Biochemist: What are the two sequences?

Structural biologist: The target is an acylphosphatase from Actinomycetota: MLAVRIVVTGRVQGVGFRWWAQNTARALGLAGKVRNLPDGSVEIIAQGEPDAVRRLLRFTIEQPPTTGRPGWVDDYDLTWPEPIPGRIGFSAN

The starting binder is a nanobody: QVQLVESGGGLVQVGGSLRLSCVVSGSVSRIVTMGWYRQAPGKRREMVADIFGPSSTDYAGSVKGRFTISRDNAKKTSYLQMNNVKPEDTGVYYCRLQARSDYWGQGTQVTVSS

Modelled complex:
């Protein structure tokens, strides 16, 4: 079980990024959430199997995207929080 | 200005042990993966082991149980402990660091002799 916090900057709000992230995370079996931050960035918190986390991270930060990810990622930041036991589902706020 | 410097390569007898080190110099943040790859003459470069995030390790099937990857975050160093080496482990070993960009070291030769 691994958790990651990804913050992406660029043209990432108002372009369908959160819906793409939610759909992708669900398809990978990941739990967590995605939300817009007040500074224009998008925050993803995801947890699950390390291979699935690795895939979500790659798809999220790569430029140009290979997965139909909308928007344009200029930069990213990462932190590795402790997983939350019993967390299920992936929401978009 | 990020550089990866491998060390610890050389000759080792079959069944012996060797420890490779990779020191990262320069300013790098947001590391996704640190890893080790190898290439034997006439073969493609292959993954040997990597660490994804803080502690998620993966190994090539041919080295699992014999090699151990680890990292020392304070020293910005990754290690490959090679135990019970075999002739097929001979090759050039490359350190890899994946962050915003991919970084590779110059490689260090490991030669397994009988």

Residues are numbered sequentially along each chain, not by an antibody scheme. Every structure and outcome here is computed, with nothing measured in a lab.

Biochemist: Where does the nanobody sit?

Structural biologist: On a patch that includes the target's helix residues Pro50, Arg54, Leu57 and Ile61, strand residues Leu2 and Val73 through Leu78, and loop residue Trp80. The binder's Arg30 in CDR1 and Arg100 in CDR3 form salt bridges with target Asp75 and hydrogen bonds with Tyr76. In CDR2, Asp50 pairs with target Arg54, while Phe52 lies against Leu2, Val53, Arg54, Leu57 and Trp80.

Biochemist: What does V32W/T33D do in CDR1?

Structural biologist: The calculation favors it, and both swaps carry forward. Binder Val32 rested on target Leu57, whereas the larger tryptophan reaches Leu78 and Trp80. Binder Thr33 only grazed target Arg54, but aspartate forms a salt bridge with it. Charge pairing and hydrophobic contact could each help, and this round cannot separate them.

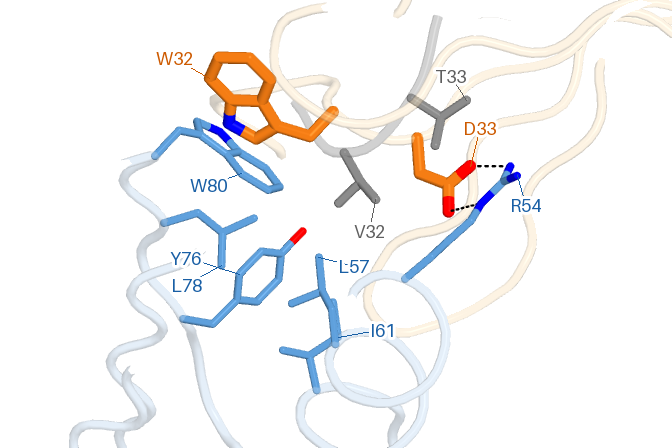
V32W/T33D near target Arg54, Leu57, Leu78 and Trp80, with old side chains gray, new ones orange and target residues blue. The close-ups each come from a single predicted structure, whose polar contacts are dashed; the text goes by what most predictions agree on, which may be fewer bonds.

Biochemist: What about Q98Y/A99S in CDR3?

Structural biologist: That pair is strongly disfavored and is dropped. In the best design so far, Gln98 leans on target Arg58, and Ala99 brushes Ile61 and Tyr76. The variant has no reliable predicted placement, so there are no new contacts to explain the result.

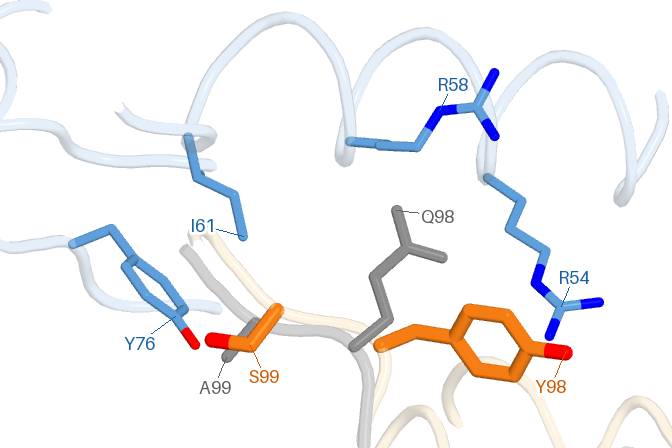
Q98Y/A99S laid onto the earlier pose, beside target Arg54, Arg58, Ile61 and Tyr76.

Biochemist: And D102E, further along CDR3?

Structural biologist: It is favored, so Glu102 stays. Neither acid touches the target consistently. Elsewhere, binder Ser29 gains a hydrogen bond to target Asp75 and contact with Tyr76, and binder Arg30 regains a backbone hydrogen bond to Tyr76, while Trp32 and Phe52 lose some packing. Any benefit from the longer side chain appears to be indirect.

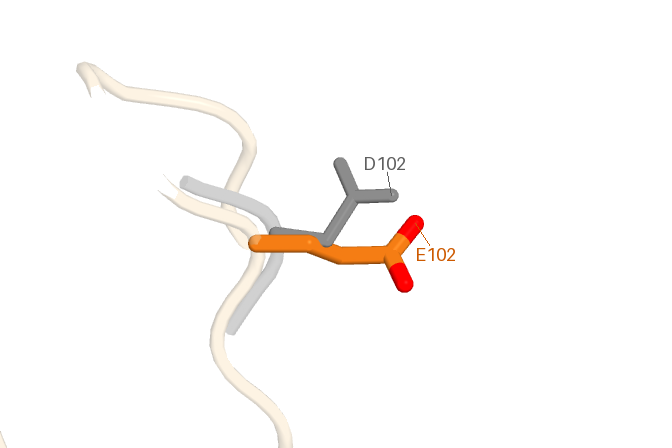
D102E, with no target residue close enough to be drawn.

Biochemist: How does R30S/F52I/Q98Y fare, with a swap in each CDR?

Structural biologist: The calculation disfavors it, and none is kept. Binder Arg30 had a salt bridge with target Asp77 and a backbone hydrogen bond to Tyr76; serine here only skims Tyr76 and Leu78. Binder Ser29 loses its contacts too. Ile52 trades phenylalanine's contact with target Pro50 for Trp80, and Tyr98 meets target Arg58 as glutamine did. The looser hold on the strand is a plausible cause.

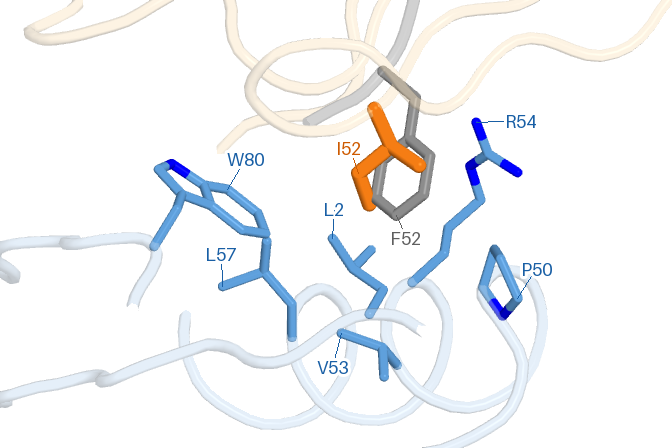
F52I among target Leu2, Pro50, Arg54 and Trp80.

Biochemist: What happens with S29G/S56P/A99S?

Structural biologist: It is heavily disfavored and set aside. Without the serine hydroxyl, binder Gly29 cannot make the same hydrogen bond to target Asp75, and it leaves Tyr76 as well. In CDR2, Pro56 loses serine's faint contact with target Pro50, while Ser99 sits much as alanine did. Glycine and proline also alter backbone flexibility, so loop shape may contribute.

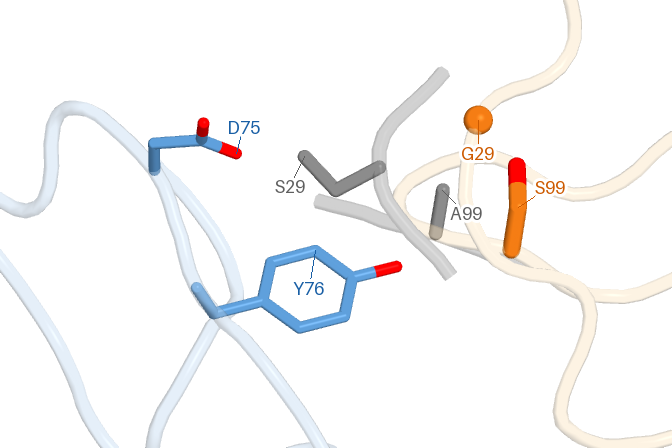
S29G and A99S near target Asp75 and Tyr76.

Biochemist: Suppose the swaps are S29K/F52L/R96G?

Structural biologist: The calculation disfavors them by a wide margin, so they are discarded. Binder Lys29 makes a salt bridge with target Asp75 but loses Tyr76. Leu52 touches target Leu2, Arg54 and Trp80, and Gly96 removes a CDR3 positive charge from beside target Arg54. That sounds reasonable locally, but the whole nanobody shifts, and its Arg30 loses the backbone hydrogen bond to target Tyr76. An added salt bridge does not guarantee a better fit.

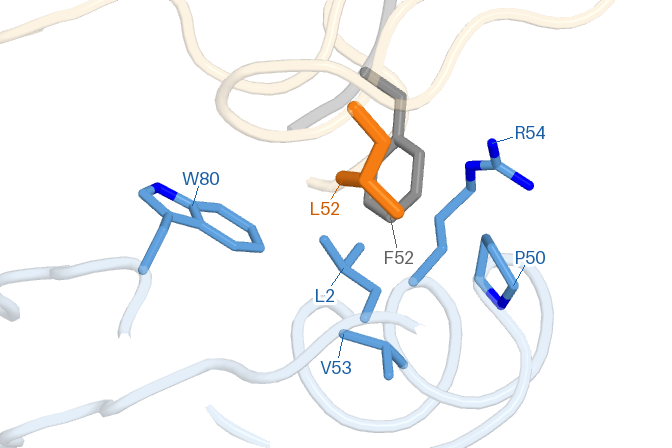
F52L beside target Leu2, Pro50, Arg54 and Trp80.

Biochemist: What does Q98Y/A99S give now that Glu102 is present?

Structural biologist: Again it is strongly disfavored and left out. Binder Gln98 and Ala99 lay by target Arg58, Ile61 and Tyr76, but the variant cannot be placed with confidence. Each swap has allowed a placement in other company, so the combination may be the difficulty.

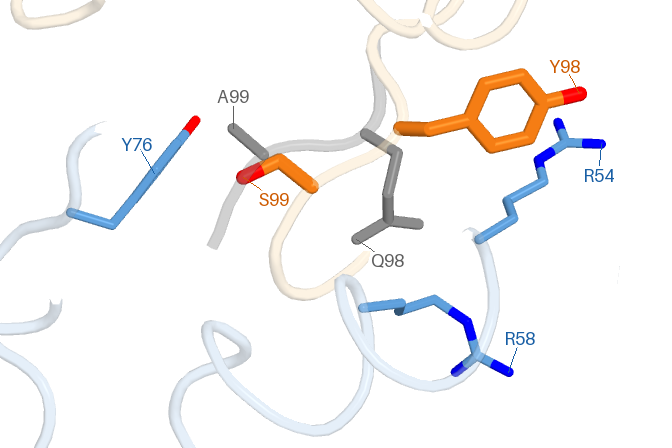
Q98Y/A99S laid onto the earlier pose, near target Arg54, Arg58 and Tyr76.

Biochemist: How about R30S/W32V/F52L?

Structural biologist: This set is favored and becomes the best design so far, retaining Asp33 and Glu102. Binder Ser30 gives up arginine's salt bridge but keeps the backbone hydrogen bond to target Tyr76, and hydrogen bonds to Asp77 and the Leu78 backbone. Returning to Val32 leaves only light contact where tryptophan pressed broadly on the target's helix and strand. Leu52 keeps target Pro50 and Arg54 and adds Leu2, and binder Arg100 gains hydrogen bonds to target Ile61 and Tyr76.

Ser30 and Leu52 each appeared in disfavored sets containing Trp32. Removing that bulky ring may let CDR1 settle against the strand, though no swap is isolated here.

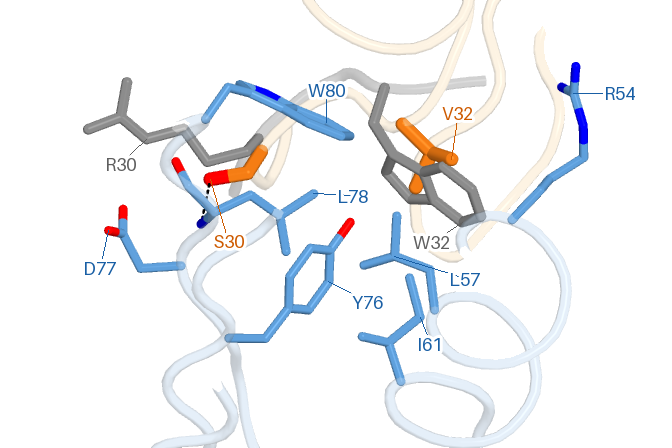
W32V and R30S against target Leu57, Ile61, Tyr76, Asp77 and Leu78.

Biochemist: What comes of I31V/L52M/S56R?

Structural biologist: It is disfavored and goes no further. Binder Val31, like isoleucine, only brushes target Leu78 and Trp80. Met52 keeps leucine's partners and adds Trp80, and Arg56 rests on target Pro50 as serine did. These contacts do not explain the decline.

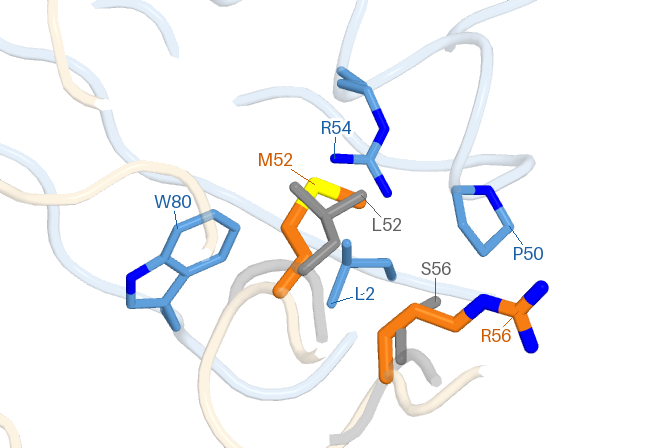
L52M and S56R near target Leu2, Pro50, Arg54 and Trp80.

Biochemist: And S30N/L52F?

Structural biologist: The calculation disfavors the pair, so Ser30 and Leu52 remain. Binder Asn30 preserves serine's hydrogen bonds to the strand, and Phe52 leaves target Pro50 while reaching Val53, Leu57 and Trp80. However, binder Ser29 loses target Asp75 and Tyr76. The larger side chains may nudge CDR1 out of place despite their own good contacts.

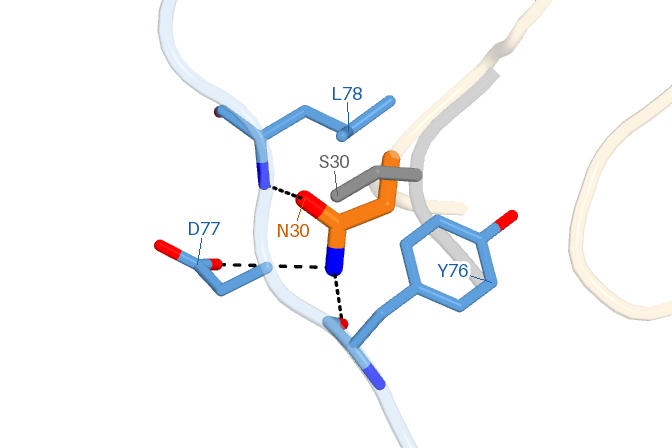
S30N alongside target Tyr76, Asp77 and Leu78.

Biochemist: What is the effect of I31L/V32E/L52I?

Structural biologist: It is sharply disfavored, and nothing is retained. Binder Leu31 loses isoleucine's light contacts, and Ile52 keeps target Arg54 but exchanges Leu2 and Pro50 for Trp80. Glu32 hydrogen bonds to target Trp80 and lies against Leu78, putting a charge where valine faced hydrophobic residues. Binder Ser30 also loses its hydrogen bonds to target Asp77 and Leu78. The misplaced charge and the disturbed CDR1 are both suspects.

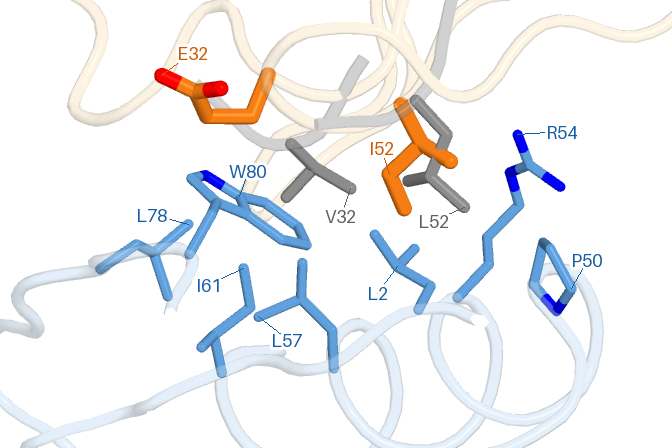
L52I and V32E near target Leu2, Arg54, Leu57, Leu78 and Trp80.

Biochemist: What does L52I do alone?

Structural biologist: The calculation is essentially indifferent, and Leu52 stays. Isoleucine keeps target Leu2 and Arg54 and trades Pro50 for Trp80. Either aliphatic shape seems to suit this spot, which points to the CDR1 swaps as the trouble in the previous round.

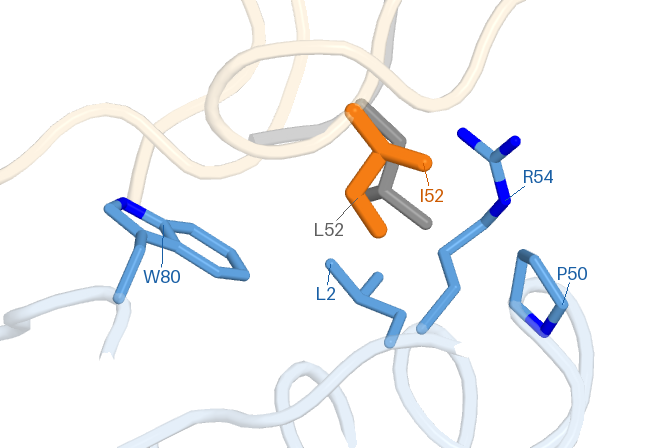
L52I among target Leu2, Pro50, Arg54 and Trp80.

Biochemist: Where does S29V/I31L/G53K land?

Structural biologist: It is strongly disfavored and is not adopted. Binder Val29 has no hydroxyl for target Asp75, and both it and Leu31 lose steady contact. Binder Ser30 again lets go of target Asp77 and Leu78. In CDR2, Lys53 stretches over target Leu2 and Trp80, where glycine only grazed Trp80, but that apparently cannot replace the polar contacts.

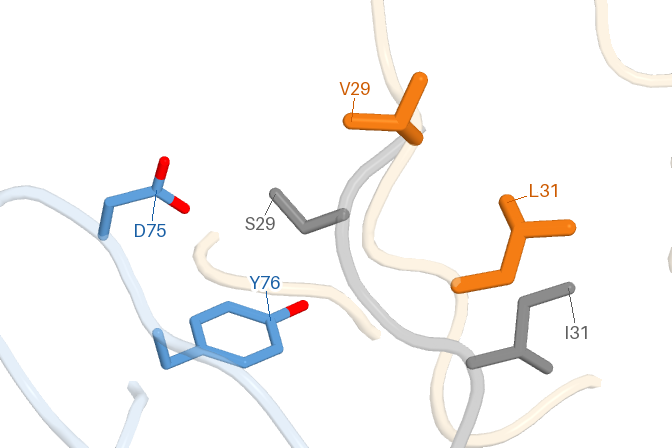
S29V and I31L near target Asp75 and Tyr76.

Biochemist: What about P54F in CDR2?

Structural biologist: It is neither favored nor disfavored, so the binder keeps Pro54. Phenylalanine rests on target Trp80 just as proline did. Binder Leu52 and Ser56 pick up some packing, but the larger ring brings no evident advantage.

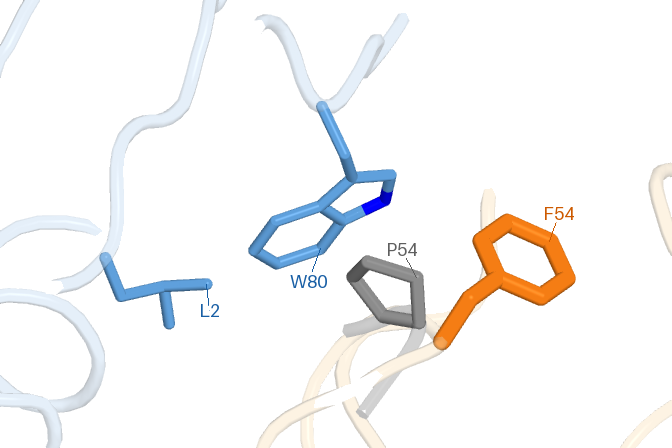
P54F beside target Leu2 and Trp80.

Biochemist: How does S29G/P54G/R100N turn out?

Structural biologist: The calculation disfavors it heavily, and the best design so far stands. Binder Gly29 loses the hydrogen bond to target Asp75, and Gly54 leaves target Trp80. Asn100 keeps the backbone hydrogen bond to target Tyr76 but lacks arginine's bonds to the backbones of Ile61 and Val73, probably because it is too short. With contacts lost in all three loops, no single swap can be blamed.

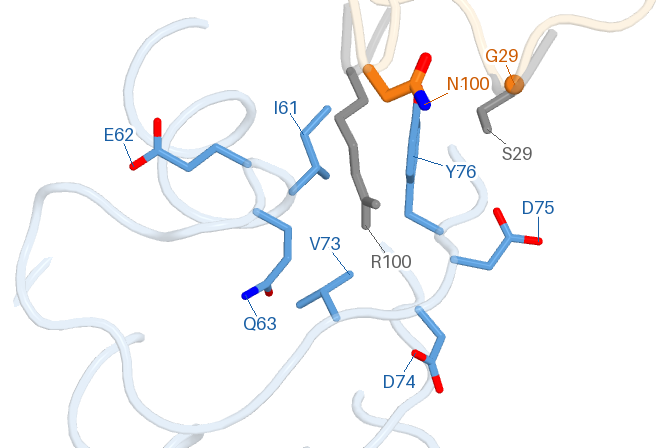
R100N and S29G near target Ile61, Val73, Asp75 and Tyr76.

Biochemist: And I31W/S56L/R100G?

Structural biologist: That set is strongly disfavored and is dropped. Binder Ile31 lay lightly on target Leu78 and Trp80, Ser56 on Pro50, and Arg100 bonded to Ile61, Val73 and Tyr76. No dependable placement emerges for the variant, so blaming the missing arginine or the bulky tryptophan would be guesswork.

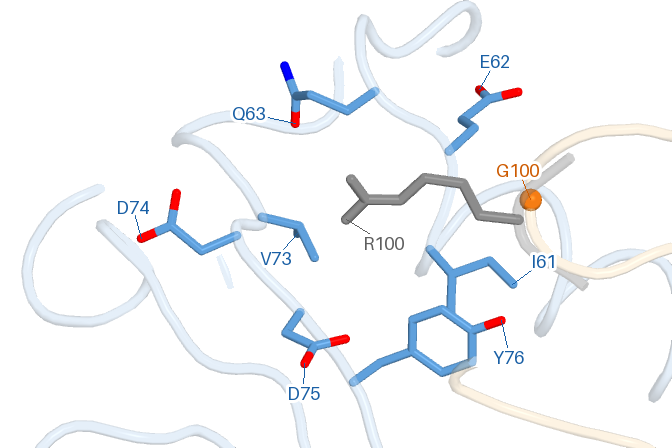
R100G laid onto the earlier pose, near target Ile61, Val73 and Tyr76.

Biochemist: What does D50E do in CDR2?

Structural biologist: It comes out about even, and Asp50 is retained. Aspartate's salt bridge with target Arg54 disappears, and glutamate finds no steady partner. That bridge therefore looks dispensable, perhaps because binder Asp33 also pairs with Arg54.

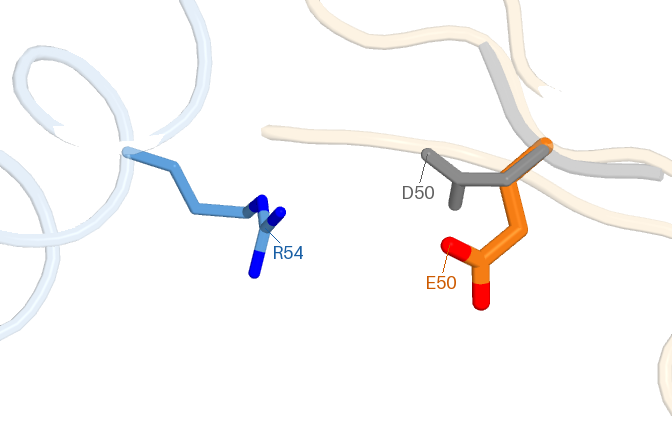
D50E near target Arg54.

Biochemist: What happens with S30R/D50Y?

Structural biologist: It is disfavored by a large margin, and neither swap is kept. Binder Arg30 forms a salt bridge with target Asp75 but lacks serine's hydrogen bonds to Asp77 and Leu78, while binder Ser29 loses Asp75 and Tyr76. Tyr50 lies against target Arg54 without pairing charges. Since losing that bridge was tolerated with glutamate, likelier causes are the rearranged CDR1, tyrosine's bulk or the missing negative charge.

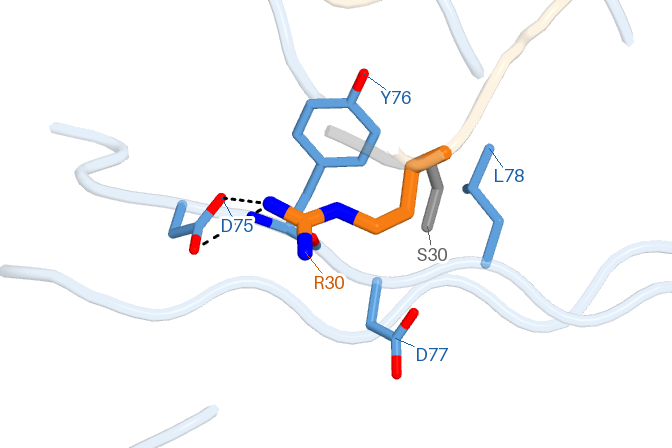
S30R alongside target Asp75, Tyr76, Asp77 and Leu78.

Biochemist: Which design is best overall?

Structural biologist: The one reached with R30S/W32V/F52L: QVQLVESGGGLVQVGGSLRLSCVVSGSVSSIVDMGWYRQAPGKRREMVADILGPSSTDYAGSVKGRFTISRDNAKKTSYLQMNNVKPEDTGVYYCRLQARSEYWGQGTQVTVSS

It differs from the start by R30S/T33D/F52L/D102E. The calculation favors it strongly over the start and models its interface confidently, though real binding is unknown.

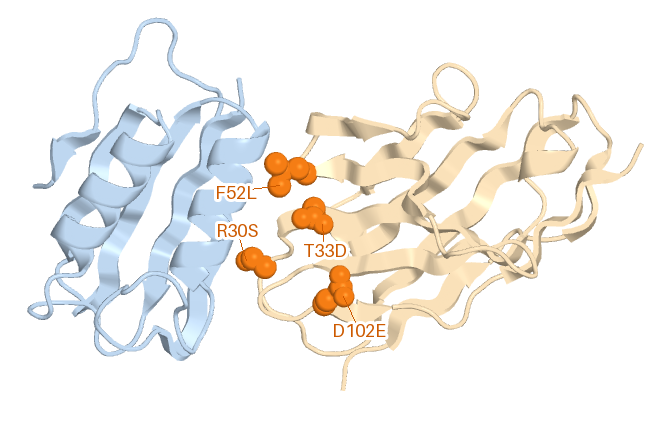
The final complex, target pale blue and binder pale orange, with side chains that differ from the start as orange spheres.

Biochemist: So what does this target want from a binder?

Structural biologist: The predictions favor small hydrogen-bonding side chains, binder Ser29 and Ser30, along the target strand from Asp75 to Leu78, with a long Arg100 reaching the target backbone at Ile61 and Val73. They favor acidic residues near target Arg54, with Asp33 making a salt bridge and position 50 accepting either acid. Leucine or isoleucine suits binder position 52, proline or phenylalanine at 54 covers target Trp80, and a modest valine suits 32. Glu102 is preferred without touching the target.

They disfavor sets that replace Ser29 or Arg100, put a charge at 32, or combine Tyr98 with Ser99, although that evidence comes from grouped swaps. Above all, extra packing or a new salt bridge does not pay in these predictions when CDR1 loses its hydrogen bonds to the strand.